# Antibody Fv variants against UPF0434 protein sS8_1138

Target, UPF0434 protein sS8_1138 from Gammaproteobacteria: MDRKLLEILVCPICKGELLFRREQQELICKADRLAYPIRDDIPVMLENEARRISLEEYDALSVQG

Starting Fv: VH: EVQLVQSGAEVKKPGSSVKVSCKASGGTDNRNFDSWVRQAPGQGLEWMGGIIPIIDTANYAQKFQGRVTITADESTSTAYMELSSLRSEDTAVYYCARLDVVWLDPTIWGQGTLVTVSS VL: NFMLTQPHSVSESPGKTVTISCTRSSGKLARILVYWYQQRPGSAPTTVIYRGDERPSGVPDRFSGSIDSSSNSASLTISGLKTEDEADYYCQSLEFNKMSLVFGGGTKLTVL

Structure prediction before any mutation:
Amino acid sequence: MDRKLLEILVCPICKGELLFRREQQELICKADRLAYPIRDDIPVMLENEARRISLEEYDALSVQG
Amino acid sequence: EVQLVQSGAEVKKPGSSVKVSCKASGGTDNRNFDSWVRQAPGQGLEWMGGIIPIIDTANYAQKFQGRVTITADESTSTAYMELSSLRSEDTAVYYCARLDVVWLDPTIWGQGTLVTVSS
Amino acid sequence: NFMLTQPHSVSESPGKTVTISCTRSSGKLARILVYWYQQRPGSAPTTVIYRGDERPSGVPDRFSGSIDSSSNSASLTISGLKTEDEADYYCQSLEFNKMSLVFGGGTKLTVL
């Protein structure tokens, strides 16, 4: 994934910053608790394609930081 | 709703340059890819290049590398395509097309600009 | 880069159904990056399908798009053909990391 292209990506719901999870190939909006998939180096910034993250996973993201 | 309005038709001599403008109206996010596509008479659509204005990154089709320059002015919501060293084969309608590369919304097309290159 | 191959022309009678194919030469054709454009003579293209299978507002539901991963192709299907559907149709995708657009060669649809 091109780093400049990552800079323009924002959550489609709140327009907030995204956390890039390289190992999971996901872009996470913490505010909306949604993980948007990256499929074949293509960010899928669509709410209906996103995985909801649990409060447990949300808390773990804050520690990992 | 966003509309793309291009500058008017031009007649040019071989060896000269042309600069076509594309102004977006109706408030838009600047996270778009402003692309340029040309169509010679009776031919298909041919991508020339494009720019993502917010990161000031332009990319060009190999065929046009070195002859085309694509720029954007965010303050006026206007993109520009300049094609140099014009030849008769460059006679075409030149379109701007705005792609939403974040949310992949439908492409918005300008009305086209006829550029005629003749002696 | 990859190429997108379309049939040169197709024809069909009013009221019938036509399908226009768009095959990617190498690498996987990603559904969400597939667009279809209609271009009537003398006019700019307009979007009739985006994200492979979605219609913009105002496009009749007789236009539909699909992806077949086994053949690495997209299809535009127009049912209930009307004479006003006579136009050139282009598929388009992109190489996302390079921000390079790729257009198919176009298909002339004749409604007879």

H: and L: mark heavy- and light-chain residues, numbered sequentially along each chain; unprefixed residues belong to the target.

The site comprised an N-terminal helix carrying Lys4, Leu5, Glu7 and Ile8, its flanking loops, and another loop running from Asp40 to Leu46. Initially the heavy chain gathered around Ile8, Val10 and Pro12, while the light chain covered the N-terminus and the Asp40 loop. All structures, and all verdicts on binding, were computed rather than measured.

Each round mutated the working design, meaning the best so far, and its mutations were dropped unless described as kept.

## The light chain around Ile42 and Pro43

In round 1, L:Leu33Phe/L:Phe96Ile was set against the start, and its predicted binding was far inferior. L:Leu33 had rested on Ile42, and L:Phe96 on Met1, Leu5 and Pro43. The variant could not be placed reliably on the target, so contacts could not explain the drop.

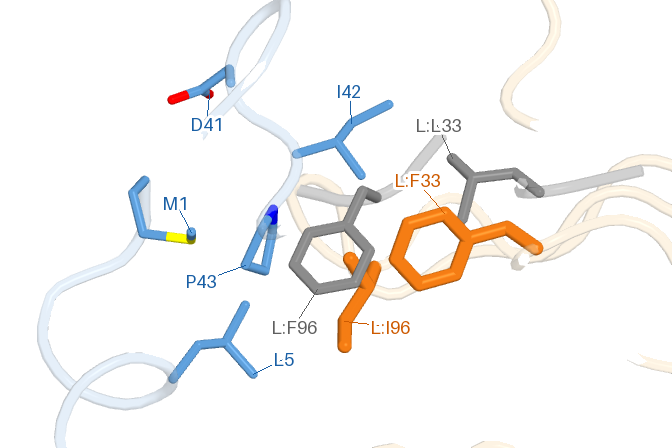
L:Leu33Phe and L:Phe96Ile near Met1, Leu5, Ile42 and Pro43, with old side chains gray, new ones orange and target residues blue. The close-ups each come from a single predicted structure, whose polar contacts are dashed; the text goes by what most predictions agree on, which may be fewer bonds.

In round 2, L:Ala30Pro/L:Leu33Gly made predicted binding stronger, and both were kept. Proline settled against Ile42, which alanine had only grazed, while glycine gave up most of leucine's contact there. L:Lys28 added packing against Asp40, and L:Phe96 against Leu9. The rigid, nonpolar proline ring may have outweighed the missing leucine, though neither mutation was tested alone.

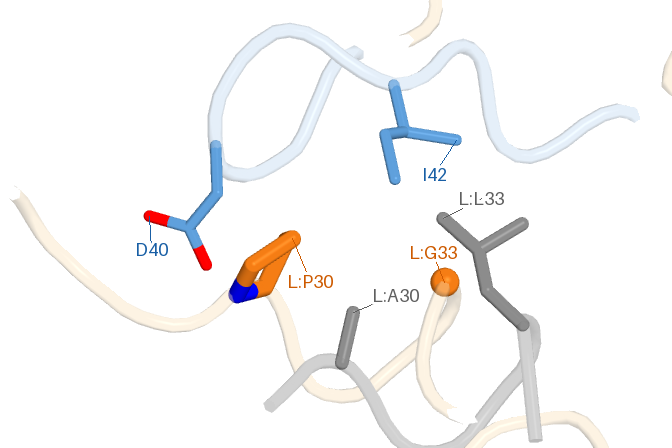
L:Ala30Pro and L:Leu33Gly beside Asp40 and Ile42.

Round 3 compared H:Phe33Leu/L:Phe96Tyr with the working design, and the computed result was roughly equivalent. Neither residue at H:33 made lasting target contact. L:Tyr96 retained Leu5, Ile42 and Pro43 but lost Met1 and Leu9, and H:Ile52 left Ile8. Keeping an aromatic ring apparently preserved enough packing.

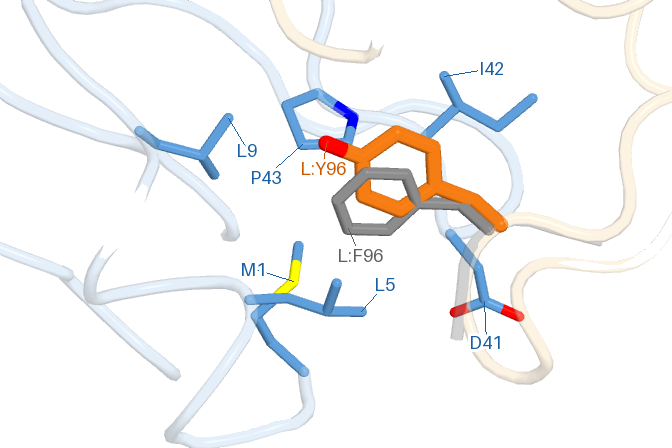
L:Phe96Tyr among Met1, Leu5, Leu9, Ile42 and Pro43.

## The heavy chain along the helix and the Pro12 loop

Round 4's H:Trp103Gly/L:Lys28Ser variant was predicted to bind less well than the working design. Glycine left nothing to replace the indole lying over Val10 and Pro12, and serine could not reproduce lysine's salt bridge to Asp40. Either loss could have been responsible.

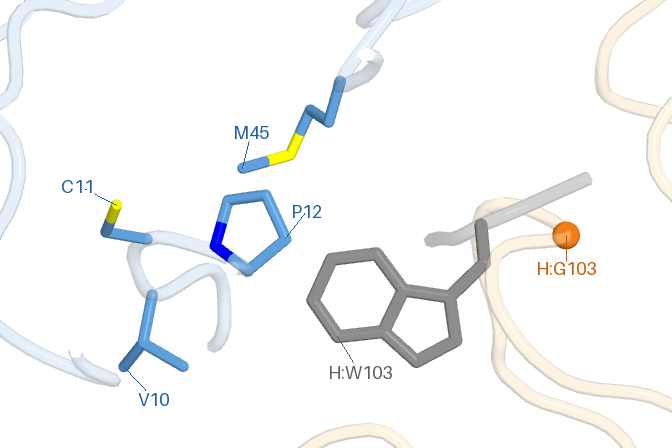
H:Trp103Gly beside Val10, Cys11, Pro12 and Met45.

In round 5, H:Arg31Asn/L:Arg31Lys made modelled binding much weaker. H:Arg31 had lain against Ile8 and hydrogen-bonded to its backbone, whereas the shorter asparagine hardly reached it. L:Arg31 had merely sat near the like-charged Arg39, and lysine made no steady contact, so the heavy-chain mutation seemed the likelier cause.

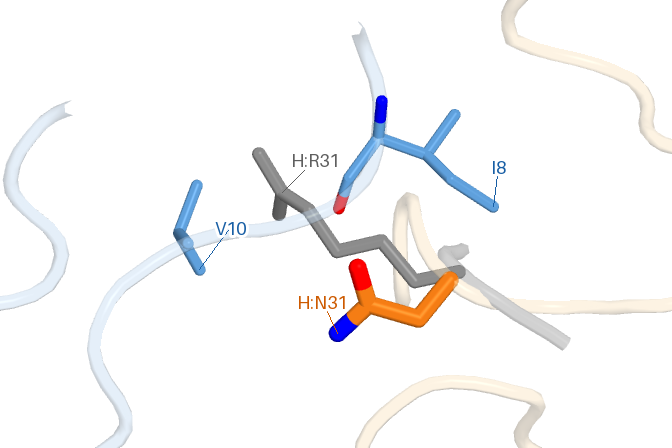
H:Arg31Asn next to Ile8 and Val10.

Round 6 tested H:Ile54Tyr/L:Arg31Lys; the prediction came back better, and this became the working design. Tyrosine packed against Ile8, which isoleucine had only brushed, and L:Lys31 no longer sat close to Arg39. Hydrogen bonds also appeared from H:Arg31 to the Glu7 backbone and from H:Thr57 to Lys4. Broader nonpolar cover and less charge repulsion may both have helped. Lysine's acceptability here also pointed to H:Arg31Asn as the problem in round 5.

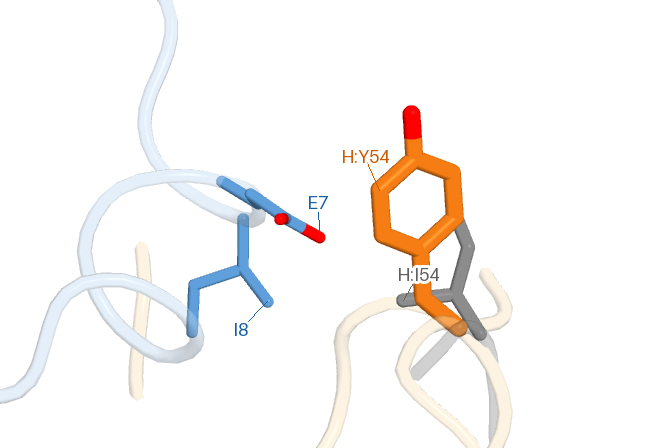
H:Ile54Tyr next to Glu7 and Ile8.

In round 7, H:Arg31Phe/H:Ile55Leu was set against this new working design and found far inferior in predicted binding. H:Leu55 touched Lys4 and Ile8 just as isoleucine had. Phenylalanine, however, has no side-chain hydrogen-bond donor, and the bonds to the Glu7 and Ile8 backbone vanished, probably the larger cost.

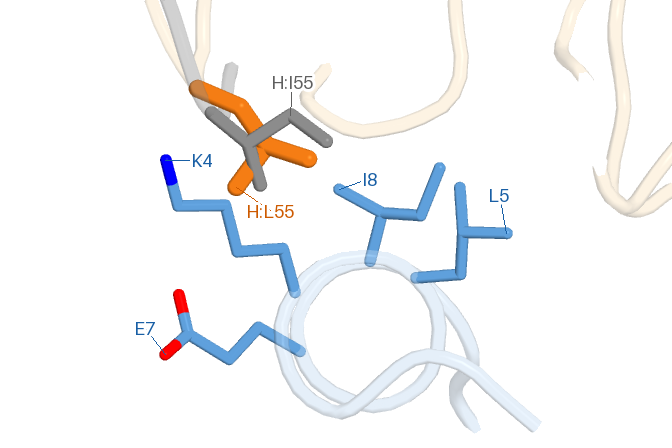
H:Ile55Leu alongside Lys4, Leu5, Glu7 and Ile8.

In round 8, H:Trp103Leu/L:Asn97Leu left predicted binding about the same. Tryptophan's packing on Val10, Pro12 and Met45 gave way to glancing contacts, while L:Leu97 lay against Met1 and Asp41, which asparagine had scarcely touched. A gain on one chain may have offset a loss on the other.

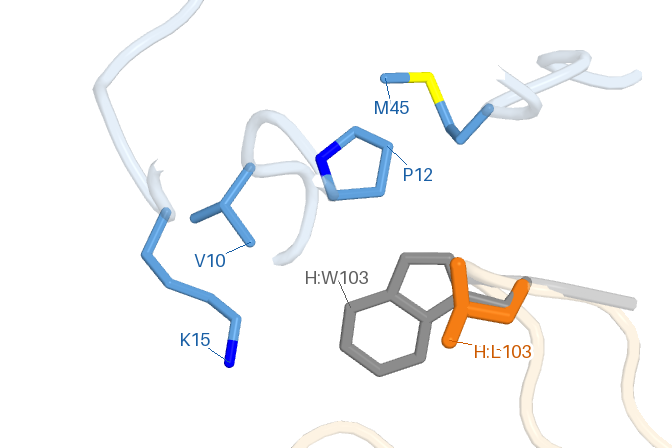
H:Trp103Leu near Val10, Pro12, Lys15 and Met45.

Round 9 compared H:Arg31Val/L:Lys31Asn/L:Gly33Ser with the working design: far worse, by prediction. No trustworthy pose emerged, leaving the new contacts unknown. The two light-chain positions had only skimmed Asp40 and Ile42, so suspicion fell on valine, whose side chain cannot supply arginine's hydrogen bonds.

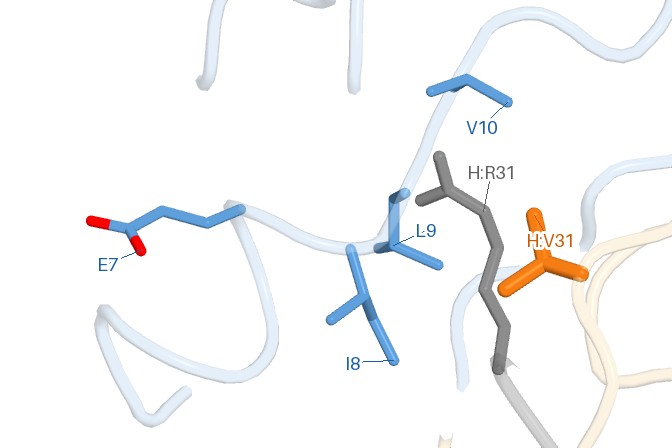
H:Arg31Val near Glu7, Ile8, Leu9 and Val10.

## The CDR3 loops and the surroundings of Ile8

Round 10's H:Leu104Ile/L:Phe96Met/L:Asn97Arg variant had far poorer computed binding than the working design. L:Phe96 had spanned Met1, Leu5, Ile8, Ile42 and Pro43, but methionine held only Leu5. H:Ile104 met Pro12 instead of Ile42, and the heavy chain's hydrogen bonds to Glu7 and Lys4 disappeared. A new salt bridge from L:Arg97 to Asp41 evidently could not compensate.

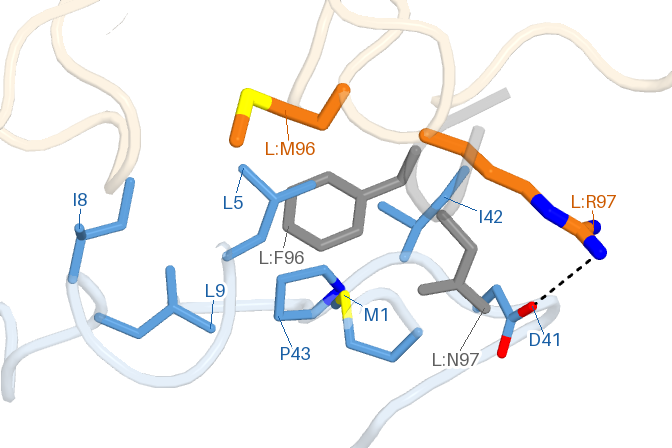
L:Phe96Met and L:Asn97Arg among Met1, Leu5, Asp41, Ile42 and Pro43.

In round 11, H:Arg31Gly/L:Arg51Leu weakened predicted binding sharply. Glycine removed the hydrogen bonds to Glu7 and Ile8, although H:Asn30 moved against Ile8. L:Leu51 hardly reached Leu46, where arginine had packed, suggesting that side-chain length counted at both positions.

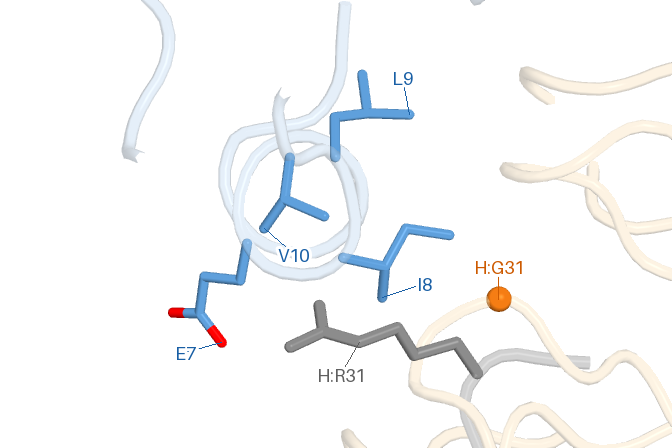
H:Arg31Gly beside Glu7, Ile8, Leu9 and Val10.

Round 12 tested H:Arg31Gln/H:Leu104Val, and the prediction was far worse. Glutamine can donate hydrogen bonds, but it is shorter than arginine and uncharged, and it formed neither backbone bond. H:Val104 lost leucine's contact with Ile42 and only grazed Pro12. H:Trp103 picked up Ile42 and Pro43, apparently to little avail.

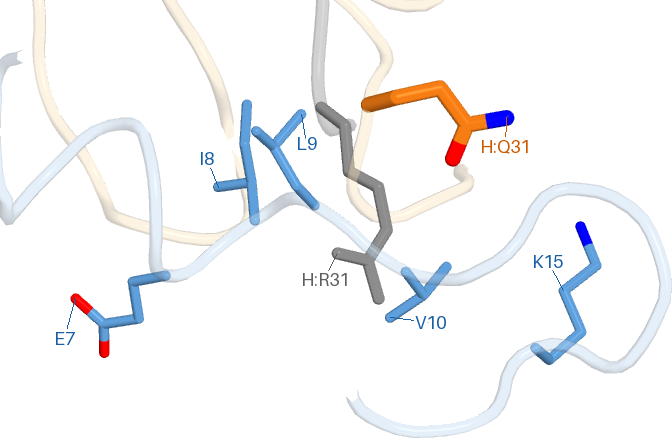
H:Arg31Gln near Glu7, Ile8, Val10 and Lys15.

In round 13, H:Arg31His/H:Tyr54Leu/H:Thr57Phe was weighed against the working design, and its modelled binding was far inferior. Histidine lost the backbone bonds, and leucine lost most of tyrosine's contact with Ile8. H:Phe57 exchanged a hydrogen bond to Lys4 for packing on Lys4 and Leu5. Extra nonpolar surface there seemingly could not replace the hold around Ile8.

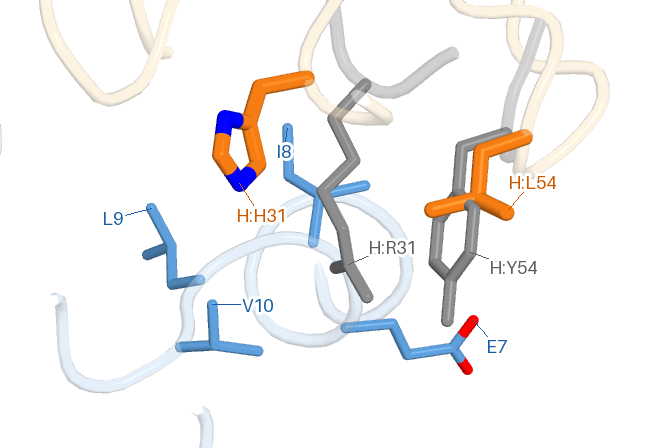
H:Arg31His and H:Tyr54Leu around Glu7, Ile8 and Val10.

## Between the helix and the Asp40 loop

In round 14, H:Tyr54Lys/H:Val102Leu/L:Pro30Arg made predicted binding much weaker. H:Lys54 still lay on Ile8, H:Leu102 shifted from Ile8 to Leu9, and L:Arg30 kept proline's Ile42 contact while forming a salt bridge to Asp40. Those contacts alone did not explain the result. The cost may have arisen nearby, where the bonds to Glu7 and Lys4 were lost and H:Ile55 left Ile8.

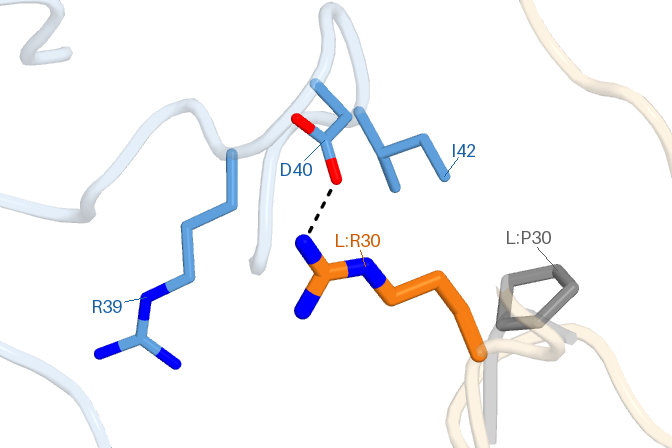
L:Pro30Arg near Arg39, Asp40 and Ile42, with the old binder laid onto the new pose.

Round 15 compared H:Thr57Ala/H:Leu104Thr with the working design, with a far worse computed result. Alanine lacked the hydroxyl to bond with Lys4. H:Thr104 met Pro12 rather than Ile42, while L:Phe96 lost Ile42 and H:Val102 lost Ile8. Like isoleucine and valine before it, threonine branches close to the backbone, which may have reshaped CDR-H3.

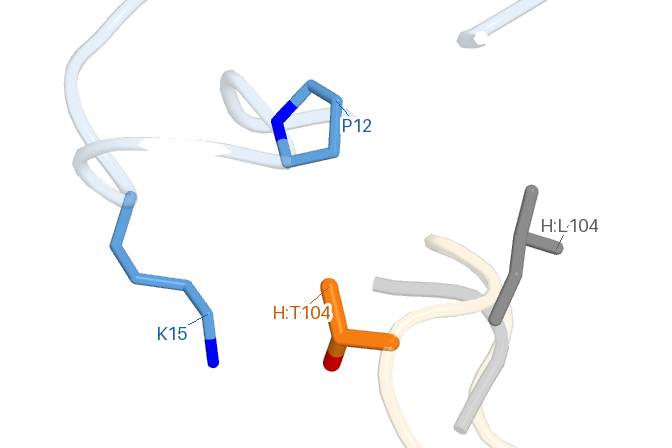
H:Leu104Thr near Pro12 and Lys15, with the old binder superposed on the new pose.

Round 16's H:Phe33Leu/L:Gly33Leu/L:Phe96Tyr variant was predicted to bind better than the working design, and all three mutations were kept. Leucine at L:33 restored packing on Ile42, L:Tyr96 narrowed the ring's contacts to Leu5 and Pro43, and H:33 stayed off the target. H:Trp103 gained Cys11 and a hydrogen bond to the Val10 backbone, and H:Val102 gained Leu9, although H:Leu104 left Ile42. Since the other two mutations had been neutral together in round 3, L:Leu33 was the likeliest contributor, albeit on a different background. Round 2 may therefore have improved despite its glycine.

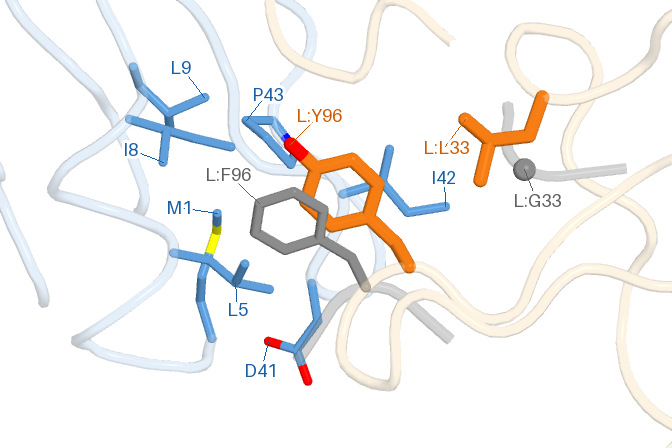
L:Gly33Leu and L:Phe96Tyr among Leu5, Ile8, Ile42 and Pro43.

In round 17, H:Arg31Gly/L:Leu33Ile greatly reduced predicted binding. Isoleucine maintained the contact with Ile42, but glycine again forfeited the bonds to Glu7 and Ile8. H:Trp103 also lost its Val10 bond and its packing on Cys11 and Lys15, suggesting that the disturbance spread along the site.

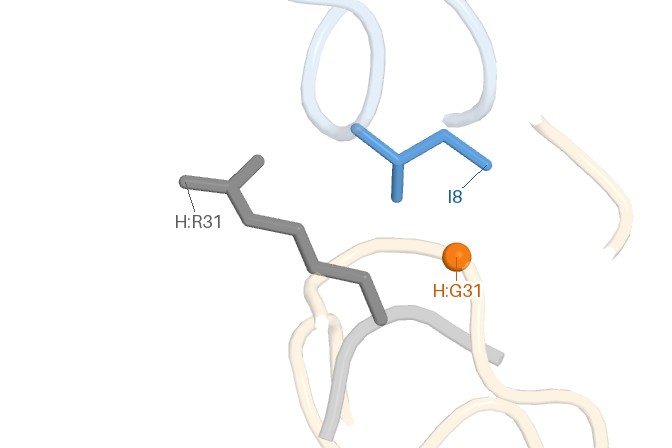
H:Arg31Gly beside Ile8, with the old binder overlaid on the new pose.

Round 18 tested H:Arg31Phe/L:Asn97Ile, and predicted binding came out far worse. Phenylalanine only brushed Ile8, and L:Ile97 traded a hydrogen bond to the Asp2 backbone for packing on Asp41. H:Ile55 and H:Thr57 also lost their bonds to Lys4. Shedding polar contacts all along the N-terminal segment plausibly explained the fall.

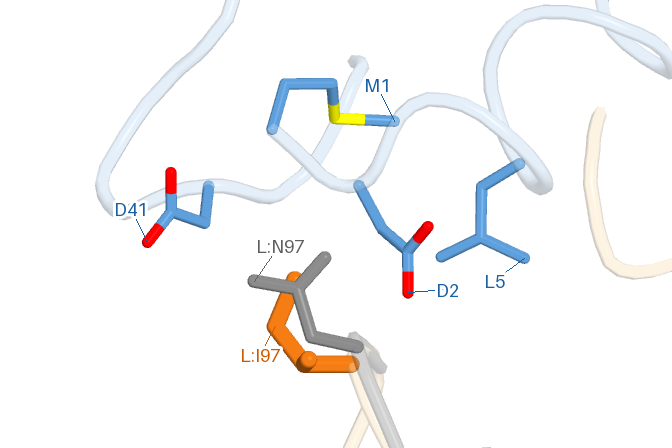
L:Asn97Ile near Met1, Asp2, Leu5 and Asp41.

## The whole interface

The best design came from round 16 and was predicted to bind far better than the start. Its net mutations were H:Phe33Leu/H:Ile54Tyr/L:Ala30Pro/L:Arg31Lys/L:Phe96Tyr.

Final Fv: VH: EVQLVQSGAEVKKPGSSVKVSCKASGGTDNRNLDSWVRQAPGQGLEWMGGIIPYIDTANYAQKFQGRVTITADESTSTAYMELSSLRSEDTAVYYCARLDVVWLDPTIWGQGTLVTVSS VL: NFMLTQPHSVSESPGKTVTISCTRSSGKLPKILVYWYQQRPGSAPTTVIYRGDERPSGVPDRFSGSIDSSSNSASLTISGLKTEDEADYYCQSLEYNKMSLVFGGGTKLTVL

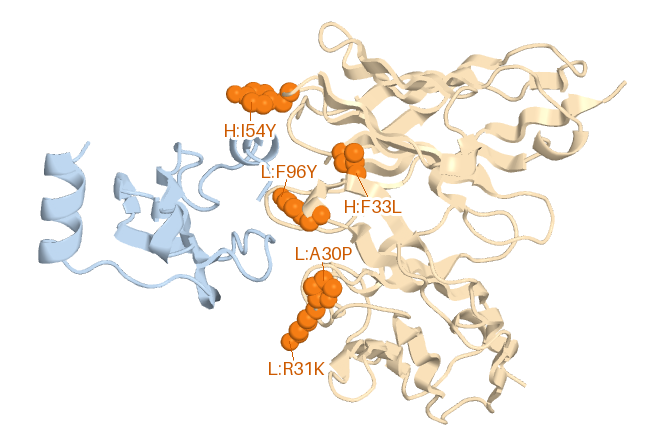
The whole final complex, with the target pale blue, the binder pale orange and side chains that differ from the start as orange spheres.

The predictions most consistently favored arginine at H:31, long enough to lie on Ile8 while donating hydrogen bonds to the Glu7 and Ile8 backbone. Every variant replacing it fared far worse, although each carried other mutations too. Around it they favored nonpolar cover for Ile8 from H:Ile52, H:Tyr54, H:Ile55 and H:Val102, with a hydroxyl at H:57 for Lys4. A bulky hydrophobic residue suited H:103, over Val10 and Pro12, and leucine suited H:104.

On the light chain, they favored L:Pro30, L:Ile32 and L:Leu33 against Ile42, and phenylalanine or tyrosine at L:96 bridging Leu5 and Pro43. The best design also retained L:Lys28 for Asp40, L:Arg51 for Leu46 and L:Asn97 for the Asp2 backbone, though leucine was tolerated at L:97 in one pairing.

Judging from these combined mutations, the predictions argued against replacing H:Arg31, putting glycine at H:103, using beta-branched residues at H:104 or removing the ring at L:96. They also argued against adding salt bridges to Asp40 or Asp41 at the expense of hydrogen bonds and packing on the helix.